# Mutating an antibody Fv against an HNH domain-containing protein

The target was an HNH domain-containing protein from Nostocales.

Target sequence: MLTKKICIEYYGINCYVCGFNFEKFYGEIGQGFTHIHHLISLSQINQEYEVYPVQDLRPVCPNCHAMIHRKNPPYTIEQIKNILE

Starting antibody, numbered sequentially along each chain: VH: EVQLQESGPSLVKPSQTLSLTCSVTGDSLRTAIWSWIRKFPGNKLEYMGYIHDETEIYYHPSLKSRISITRDTSKNQYYLQLNSVTTEDTATYYCASKLDKVWGAGTTVTVSS VL: DIVLTQSPATLSVTPGDSVSLSCRASQSLSLLFHWYQQKSHESPRLLIKYLSIRNSGIPSRFSGSGSGTDFTLSINSVETEDFGMYFCQQPYKHSRTFGGGTKLEIK

Modelled complex:
């Protein structure tokens, strides 16, 4: 998907929250792997909202992605980063 | 519709600090990256830097020792401060949003004794 | 920083001509590549974003292409309103630069 490719090209493949790199840890099977987190939930705005791949998206590992969604509304990136510090 | 407008002095003396304000109106709910760009005499553009939320700031390496970009979300404004200016800082200064999709009208600043 | 070198510096054409503007990068780039237009007494406006995507409201006669270090803005059948400056830009997170510009002028 083009928006995911642009997001990864801008931010890199490492988790935006914790820095985890799947290829460094798991080798070849981890190459190019990440989840994509939407900073603004599409359900909170109408369906006509255009996704901006740099402004609205962040690459995150599945662990951080799952933690972000432990509550509703989800934790912000800053909240999760503060927890890790 | 997002609109940006620069404001500040048009004349600054060498060695002083240039301070500019960008006022934003419109779709502020989606604006997370706030940029300053300048155009020199001779039509050269320089990307000066941006602020993206409280934790991500980028400054052009040549300006890093004397530039500051800050914001006040309650006023929907963000700011440029450039210390120790010289005549080489004479330029038209633009604020821009959404990875440079929307630009202000620009403000010309002359650095002269 | 990544240096963007635009050529030619000035391109003189007659309305109706088709033209290509070149931008060469000092390093290989991919999707993070934009083209801007700036007419006299106006602010820059985004023409092409992310290599080949026209920004909203941009006529279909404008197109962007390229790979590696060589990138091209094409204008099919130049209109009188197209004369002005054209800049390429790479907006990578830690290195954001513009090319030196190409002036498109009437012959």

All structures and binding effects here were inferred by computation, not observed in experiments.

1. We began with VH L29V + VL Y92I. VH Leu29 grazed target Ile40, while VL Tyr92 packed against target Glu9 and hydrogen-bonded to it. With these mutations, predicted binding held about steady, so the starting antibody remained the template, our best design so far. VH Val29 had no lasting contact and VL Ile92 only brushed target Tyr10, suggesting that the old contacts were dispensable.

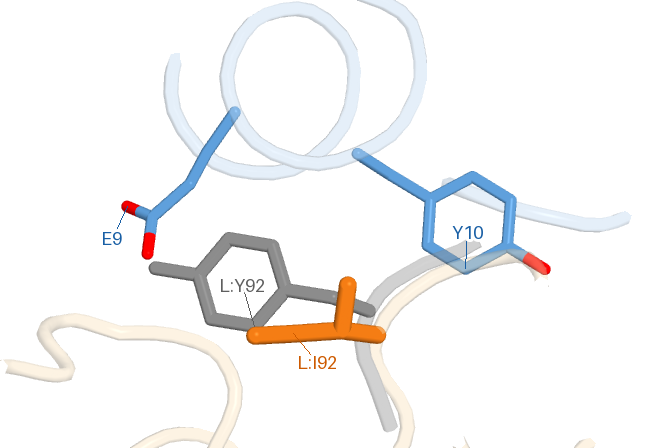
VL Y92I is shown near target Glu9 and Tyr10, with the old side chain gray, the new one orange and target residues blue. Only one of the repeated predictions is pictured each time, with dashes for its possible hydrogen bonds; the description keeps to bonds found in a majority of the models.

2. Next came VH D53P + VL Y50D. VH Asp53 had no stable contact, whereas VL Tyr50 lay against target Ile6 and Pro53. The pair seemed to hurt predicted binding badly. No reliable complex emerged. A carboxylate probably suited that nonpolar patch poorly, though the proline could also have distorted CDR-H2.

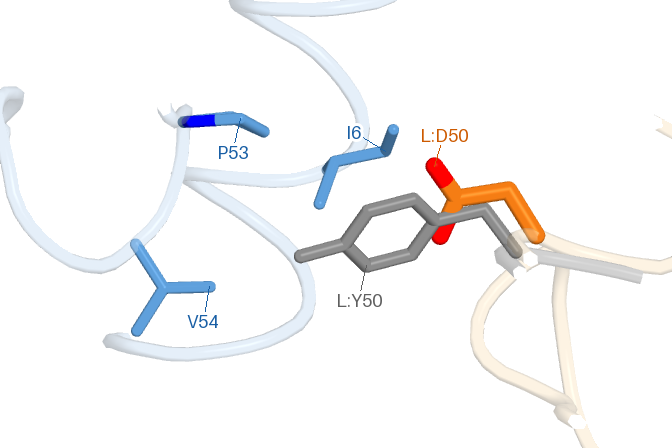
VL Y50D is overlaid on the template's pose beside target Ile6, Pro53 and Val54.

3. VH H52D replaced a histidine that hydrogen-bonded to target Arg58. Judged against the template, it conferred no clear change in predicted binding and was not kept. The antibody sat differently, with VH Asp52 bonding to the backbone of target Met1, so this said little about the original site.

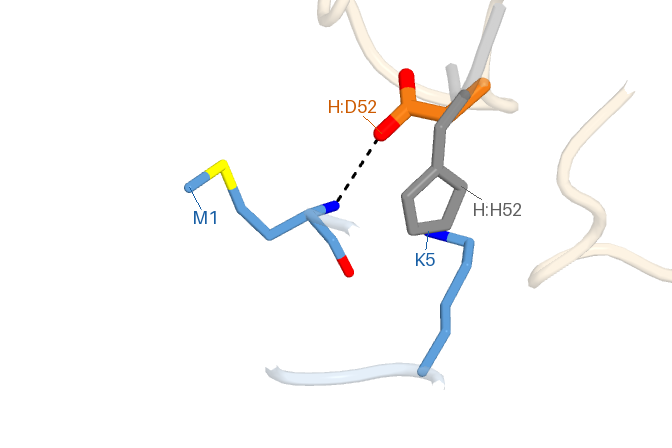
VH H52D is shown near target Met1 and Lys5, with the old binder overlaid on the new pose.

4. In VH T31N + VL Y92R, the outgoing threonine skimmed target Gln55 and the tyrosine held target Glu9 through packing and a hydrogen bond. With this pair, predicted binding improved, and it became the template. VH Asn31 packed against target Leu39, while VL Arg92 just reached target Tyr10. The added packing may have helped, as may a positive charge near target Glu9, but neither mutation was tested alone.

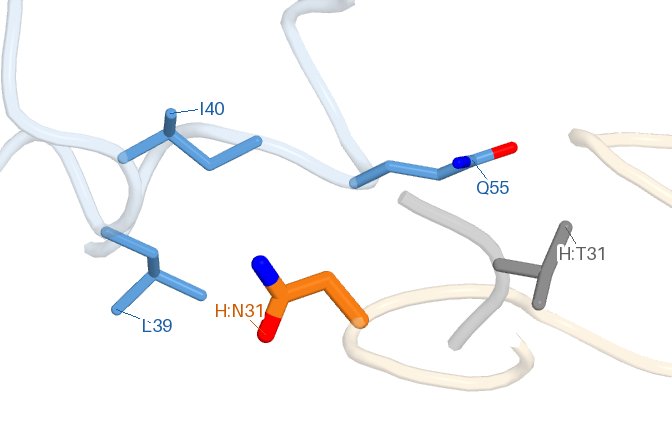
VH T31N is shown among target Leu39, Ile40 and Gln55, with the old binder overlaid on the new pose.

5. We then tried VH D53L + VL L31K. In this template, VH Asp53 formed a salt bridge with target Arg58. VL Leu31 nestled against target Leu2, Lys5 and Ile6, and its backbone bonded to target Glu9. These mutations appeared to damage predicted binding severely, leaving no trustworthy pose. Losing the bridge, or pushing a lysine into a largely nonpolar patch beside another lysine, could each have been responsible.

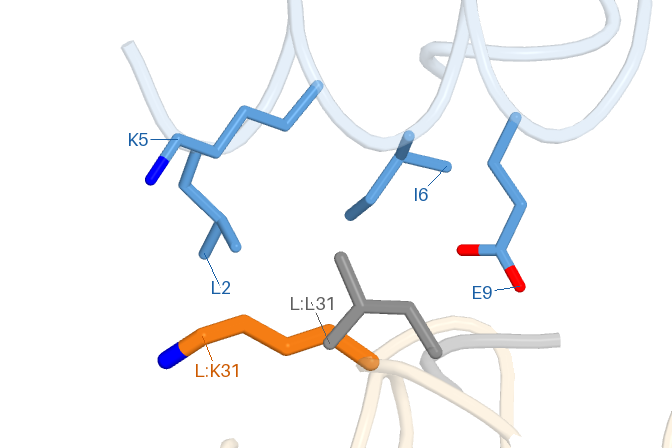
VL L31K is shown with target Leu2, Lys5, Ile6 and Glu9.

6. VL L32I altered a leucine that packed against target Glu9 and Tyr10 and made a backbone hydrogen bond to that glutamate. Relative to the template, it conferred greatly diminished binding in the prediction. Yet VL Ile32 kept the same contacts, so they did not explain the loss. Isoleucine branches closer to the backbone and perhaps strained a snug fit.

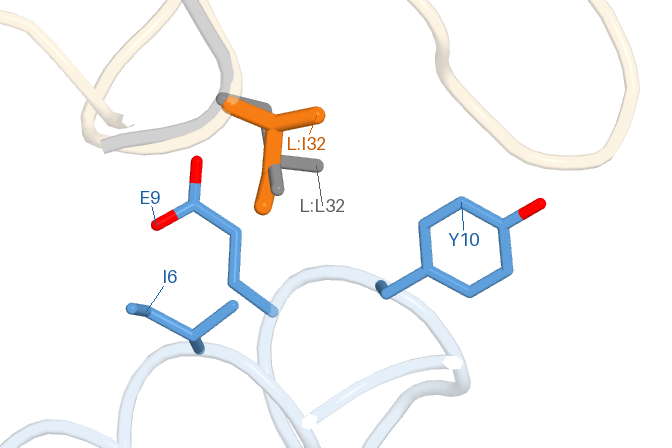
VL L32I is shown with target Ile6, Glu9 and Tyr10.

7. VL K93P removed a lysine resting on target Tyr10 and Tyr11. With proline there, expected binding stayed about level, and the template was unchanged. VL Pro93 still packed against target Tyr10, so neither the charge nor the reach to target Tyr11 looked essential.

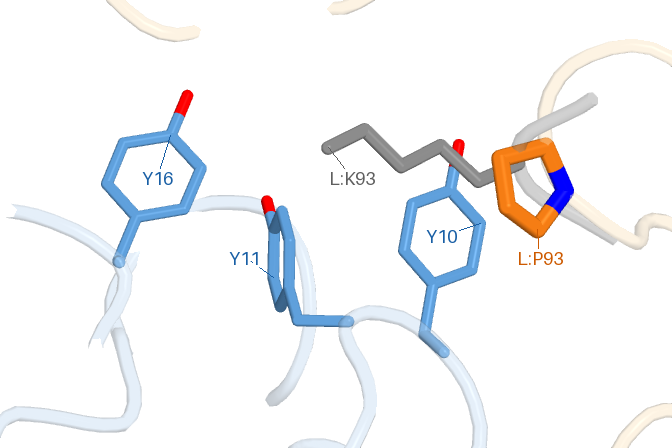
VL K93P is shown with target Tyr10, Tyr11 and Tyr16.

8. VH E56Q + VL L32G changed two contact sites. VH Glu56 packed against and hydrogen-bonded to target Tyr16, and VL Leu32 sat on target Glu9 and Tyr10. The combination seemed very harmful to modelled binding, and the antibody could not be placed with confidence. Glycine plausibly removed needed packing and loosened the loop, although the glutamine might have contributed.

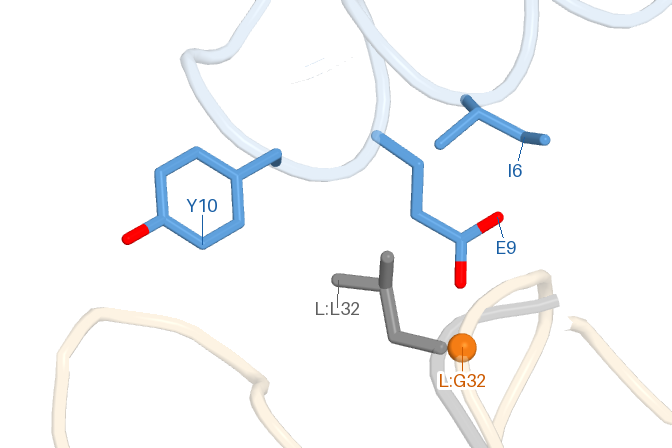
VL L32G is overlaid on the template's pose beside target Ile6, Glu9 and Tyr10.

9. VH D53T changed, on its own, the aspartate paired with target Arg58. Compared with the template, it gave weaker predicted binding. VH Thr53 made only glancing contact with target Glu78. A neutral side chain cannot form a salt bridge, which likely accounted for the decline.

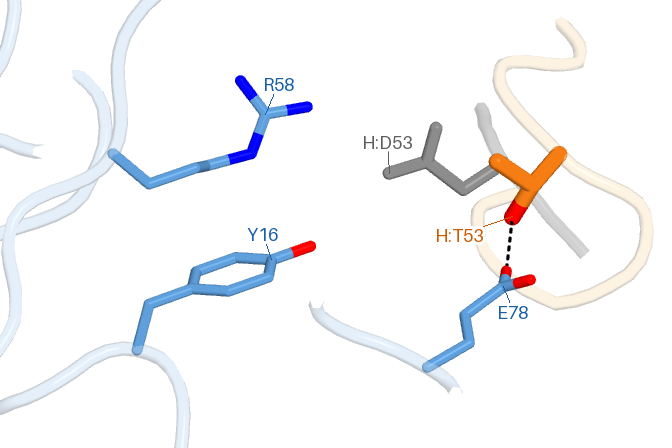
VH D53T is shown with target Tyr16, Arg58 and Glu78.

10. VH K101D reversed the charge of a CDR-H3 lysine that formed a salt bridge with target Glu50. With this mutation, computed binding improved, and we carried it forward. VH Asp101 had no persistent target contact, so the contacts did not account for the gain. An indirect effect on the loop's shape was one possibility.

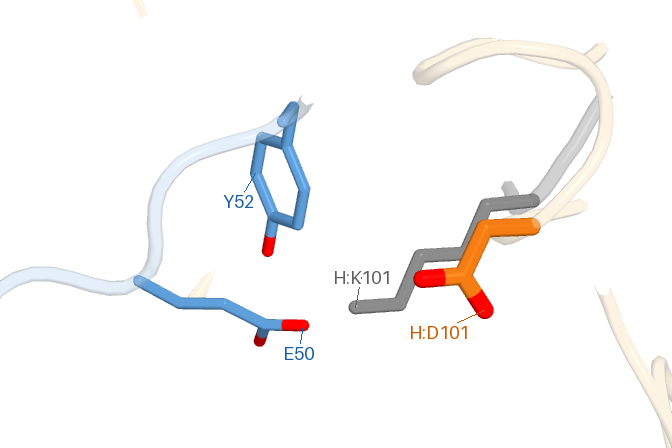
VH K101D is shown near target Glu50 and Tyr52.

11. In VH A32H + VL Y50E, the alanine had no regular partner, while the tyrosine covered target Ile6, Pro53 and Val54. The pair looked highly detrimental to predicted binding and yielded no dependable pose. As with aspartate earlier, an acid at VL position 50 probably clashed with the hydrophobic surface, but again a second mutation clouded the cause.

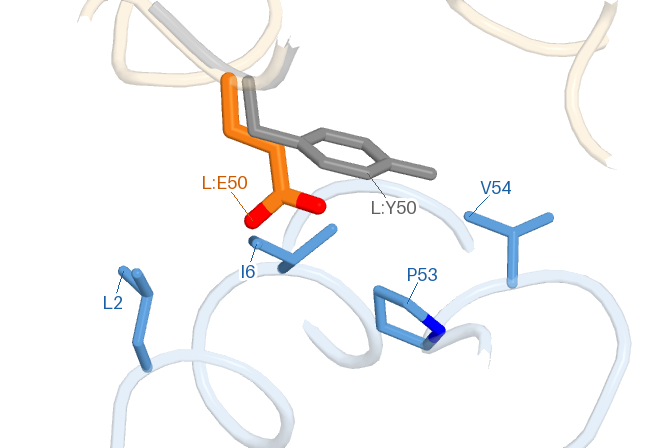
VL Y50E is overlaid on the template's pose beside target Leu2, Ile6, Pro53 and Val54.

12. VH E54L replaced a glutamate that lightly touched target Glu78. Against the template, it conferred essentially no change in expected binding and was set aside. VH Leu54 found no stable partner, suggesting that this position contributed little in that template.

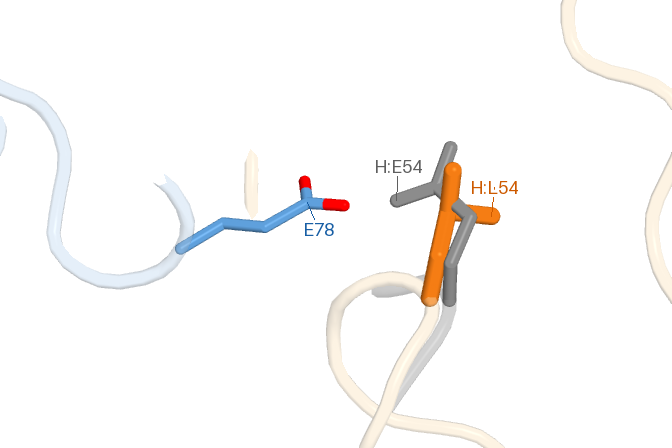
VH E54L is shown near target Glu78.

13. VH H52D + VH K98N removed the histidine bonded to target Arg58 and a lysine lying against target Tyr52. With both mutations, predicted binding improved, giving a new template. VH Asp52 made no lasting contact, and VH Asn98 only grazed target Gln55. Elsewhere, VH Asn31 left target Leu39, and VH Glu56 lost its bond to target Tyr16. VH Arg30, however, gained packing on target Tyr52, a hydrogen bond to the backbone of target Glu50 and a salt bridge with target Asp56. That rearrangement may have driven the gain. VH H52D alone had been neutral, but on an older template, so neither mutation could take sole credit.

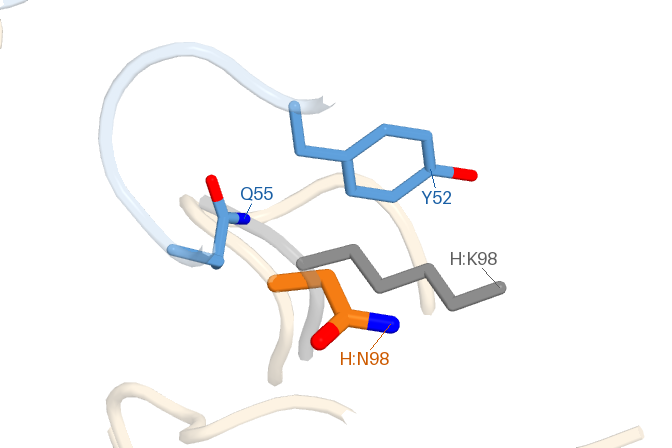
VH K98N is shown with target Tyr52 and Gln55.

14. We next made VH I33L + VL R96F. VH Ile33 brushed target Tyr10 and Val54, and VL Arg96 hydrogen-bonded to that same tyrosine. These mutations seemed to hurt computed binding greatly. The antibody adopted another pose, with VH Leu33 on target Lys5 and VL Phe96 on target Leu2. Phenylalanine could not supply the hydrogen bond, which may have unseated the antibody, though either mutation could have mattered.

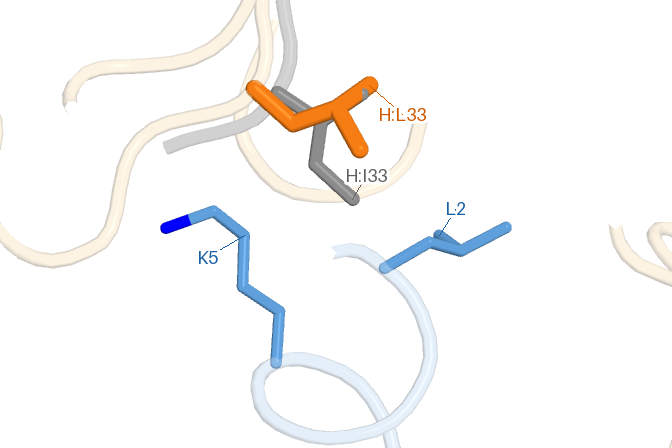
VH I33L is shown near target Leu2 and Lys5, with the old binder overlaid on the new pose.

15. VH A32S + VL P91F changed an alanine without steady contacts and a proline at the edge of target Tyr10. Judged against the template, the pair conferred far poorer predicted binding, with no credible pose. Such sparse contacts explained little, but a bulky ring replacing proline might have crowded the site or reshaped CDR-L3.

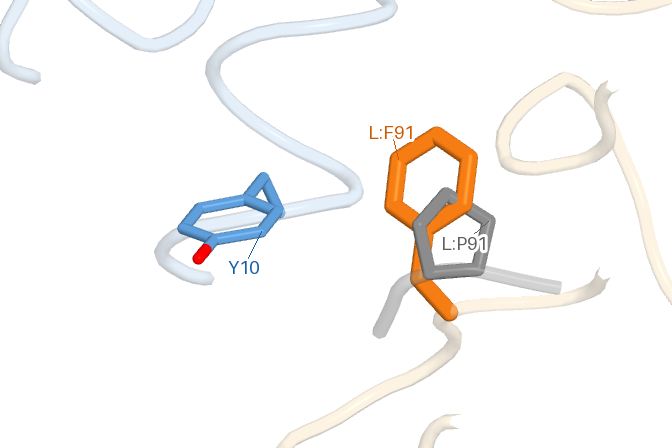
VL P91F is overlaid on the template's pose beside target Tyr10.

16. VL R96L changed only the arginine that hydrogen-bonded to target Tyr10. With leucine there, predicted binding weakened sharply. The pose shifted, and VL Leu96 merely skimmed target Leu2. Both nonpolar replacements had now accompanied a displaced antibody, suggesting that the arginine helped anchor its orientation.

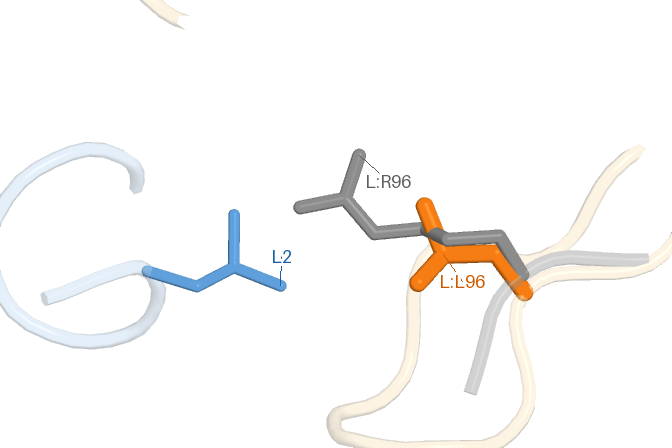
VL R96L is shown near target Leu2, with the old binder overlaid on the new pose.

The best overall was design 13, carrying VH T31N + VH H52D + VH K98N + VH K101D + VL Y92R. Its predicted binding was far better than that of the starting antibody, although the modelled interface was only moderately confident.

Final sequence: VH: EVQLQESGPSLVKPSQTLSLTCSVTGDSLRNAIWSWIRKFPGNKLEYMGYIDDETEIYYHPSLKSRISITRDTSKNQYYLQLNSVTTEDTATYYCASNLDDVWGAGTTVTVSS VL: DIVLTQSPATLSVTPGDSVSLSCRASQSLSLLFHWYQQKSHESPRLLIKYLSIRNSGIPSRFSGSGSGTDFTLSINSVETEDFGMYFCQQPRKHSRTFGGGTKLEIK

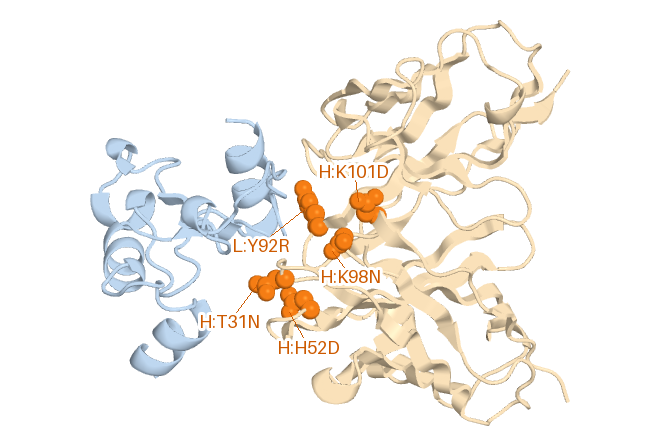
The final complex is shown with the target pale blue, the binder pale orange and side chains that differ from the start as orange spheres.

So what did this target want? On its N-terminal helix, the predictions favored closely fitted hydrophobic residues and specific hydrogen bonds. VL Leu31 covered target Leu2, Lys5 and Ile6, VL Leu32 packed against target Glu9 and Tyr10, and both backbones bonded to that glutamate. VL Arg96 supplied a hydrogen bond to target Tyr10. Alongside, the aromatic VL Tyr50 spanned target Ile6, Pro53 and Val54, with VH Leu99 sharing the valine.

On the neighboring loops and strand, the models favored complementary charges. VH Arg30 paired with target Asp56 and packed against target Tyr49 and Tyr52, while VL Lys49 paired with target Glu50. Target Arg58 seemed to want an acid from CDR-H2, first VH Asp53 and finally VH Glu54, which also bonded to target Tyr16. Not every salt bridge was worth keeping, as VH K101D suggested.

The predictions tolerated some change at VL positions 92 and 93. They argued most directly against isoleucine at VL position 32, a nonpolar residue at VL position 96 and removing the acid paired with target Arg58. Less certainly, since those mutations came in pairs, they disfavored charge at VL positions 31 and 50 and bulk at VL position 91.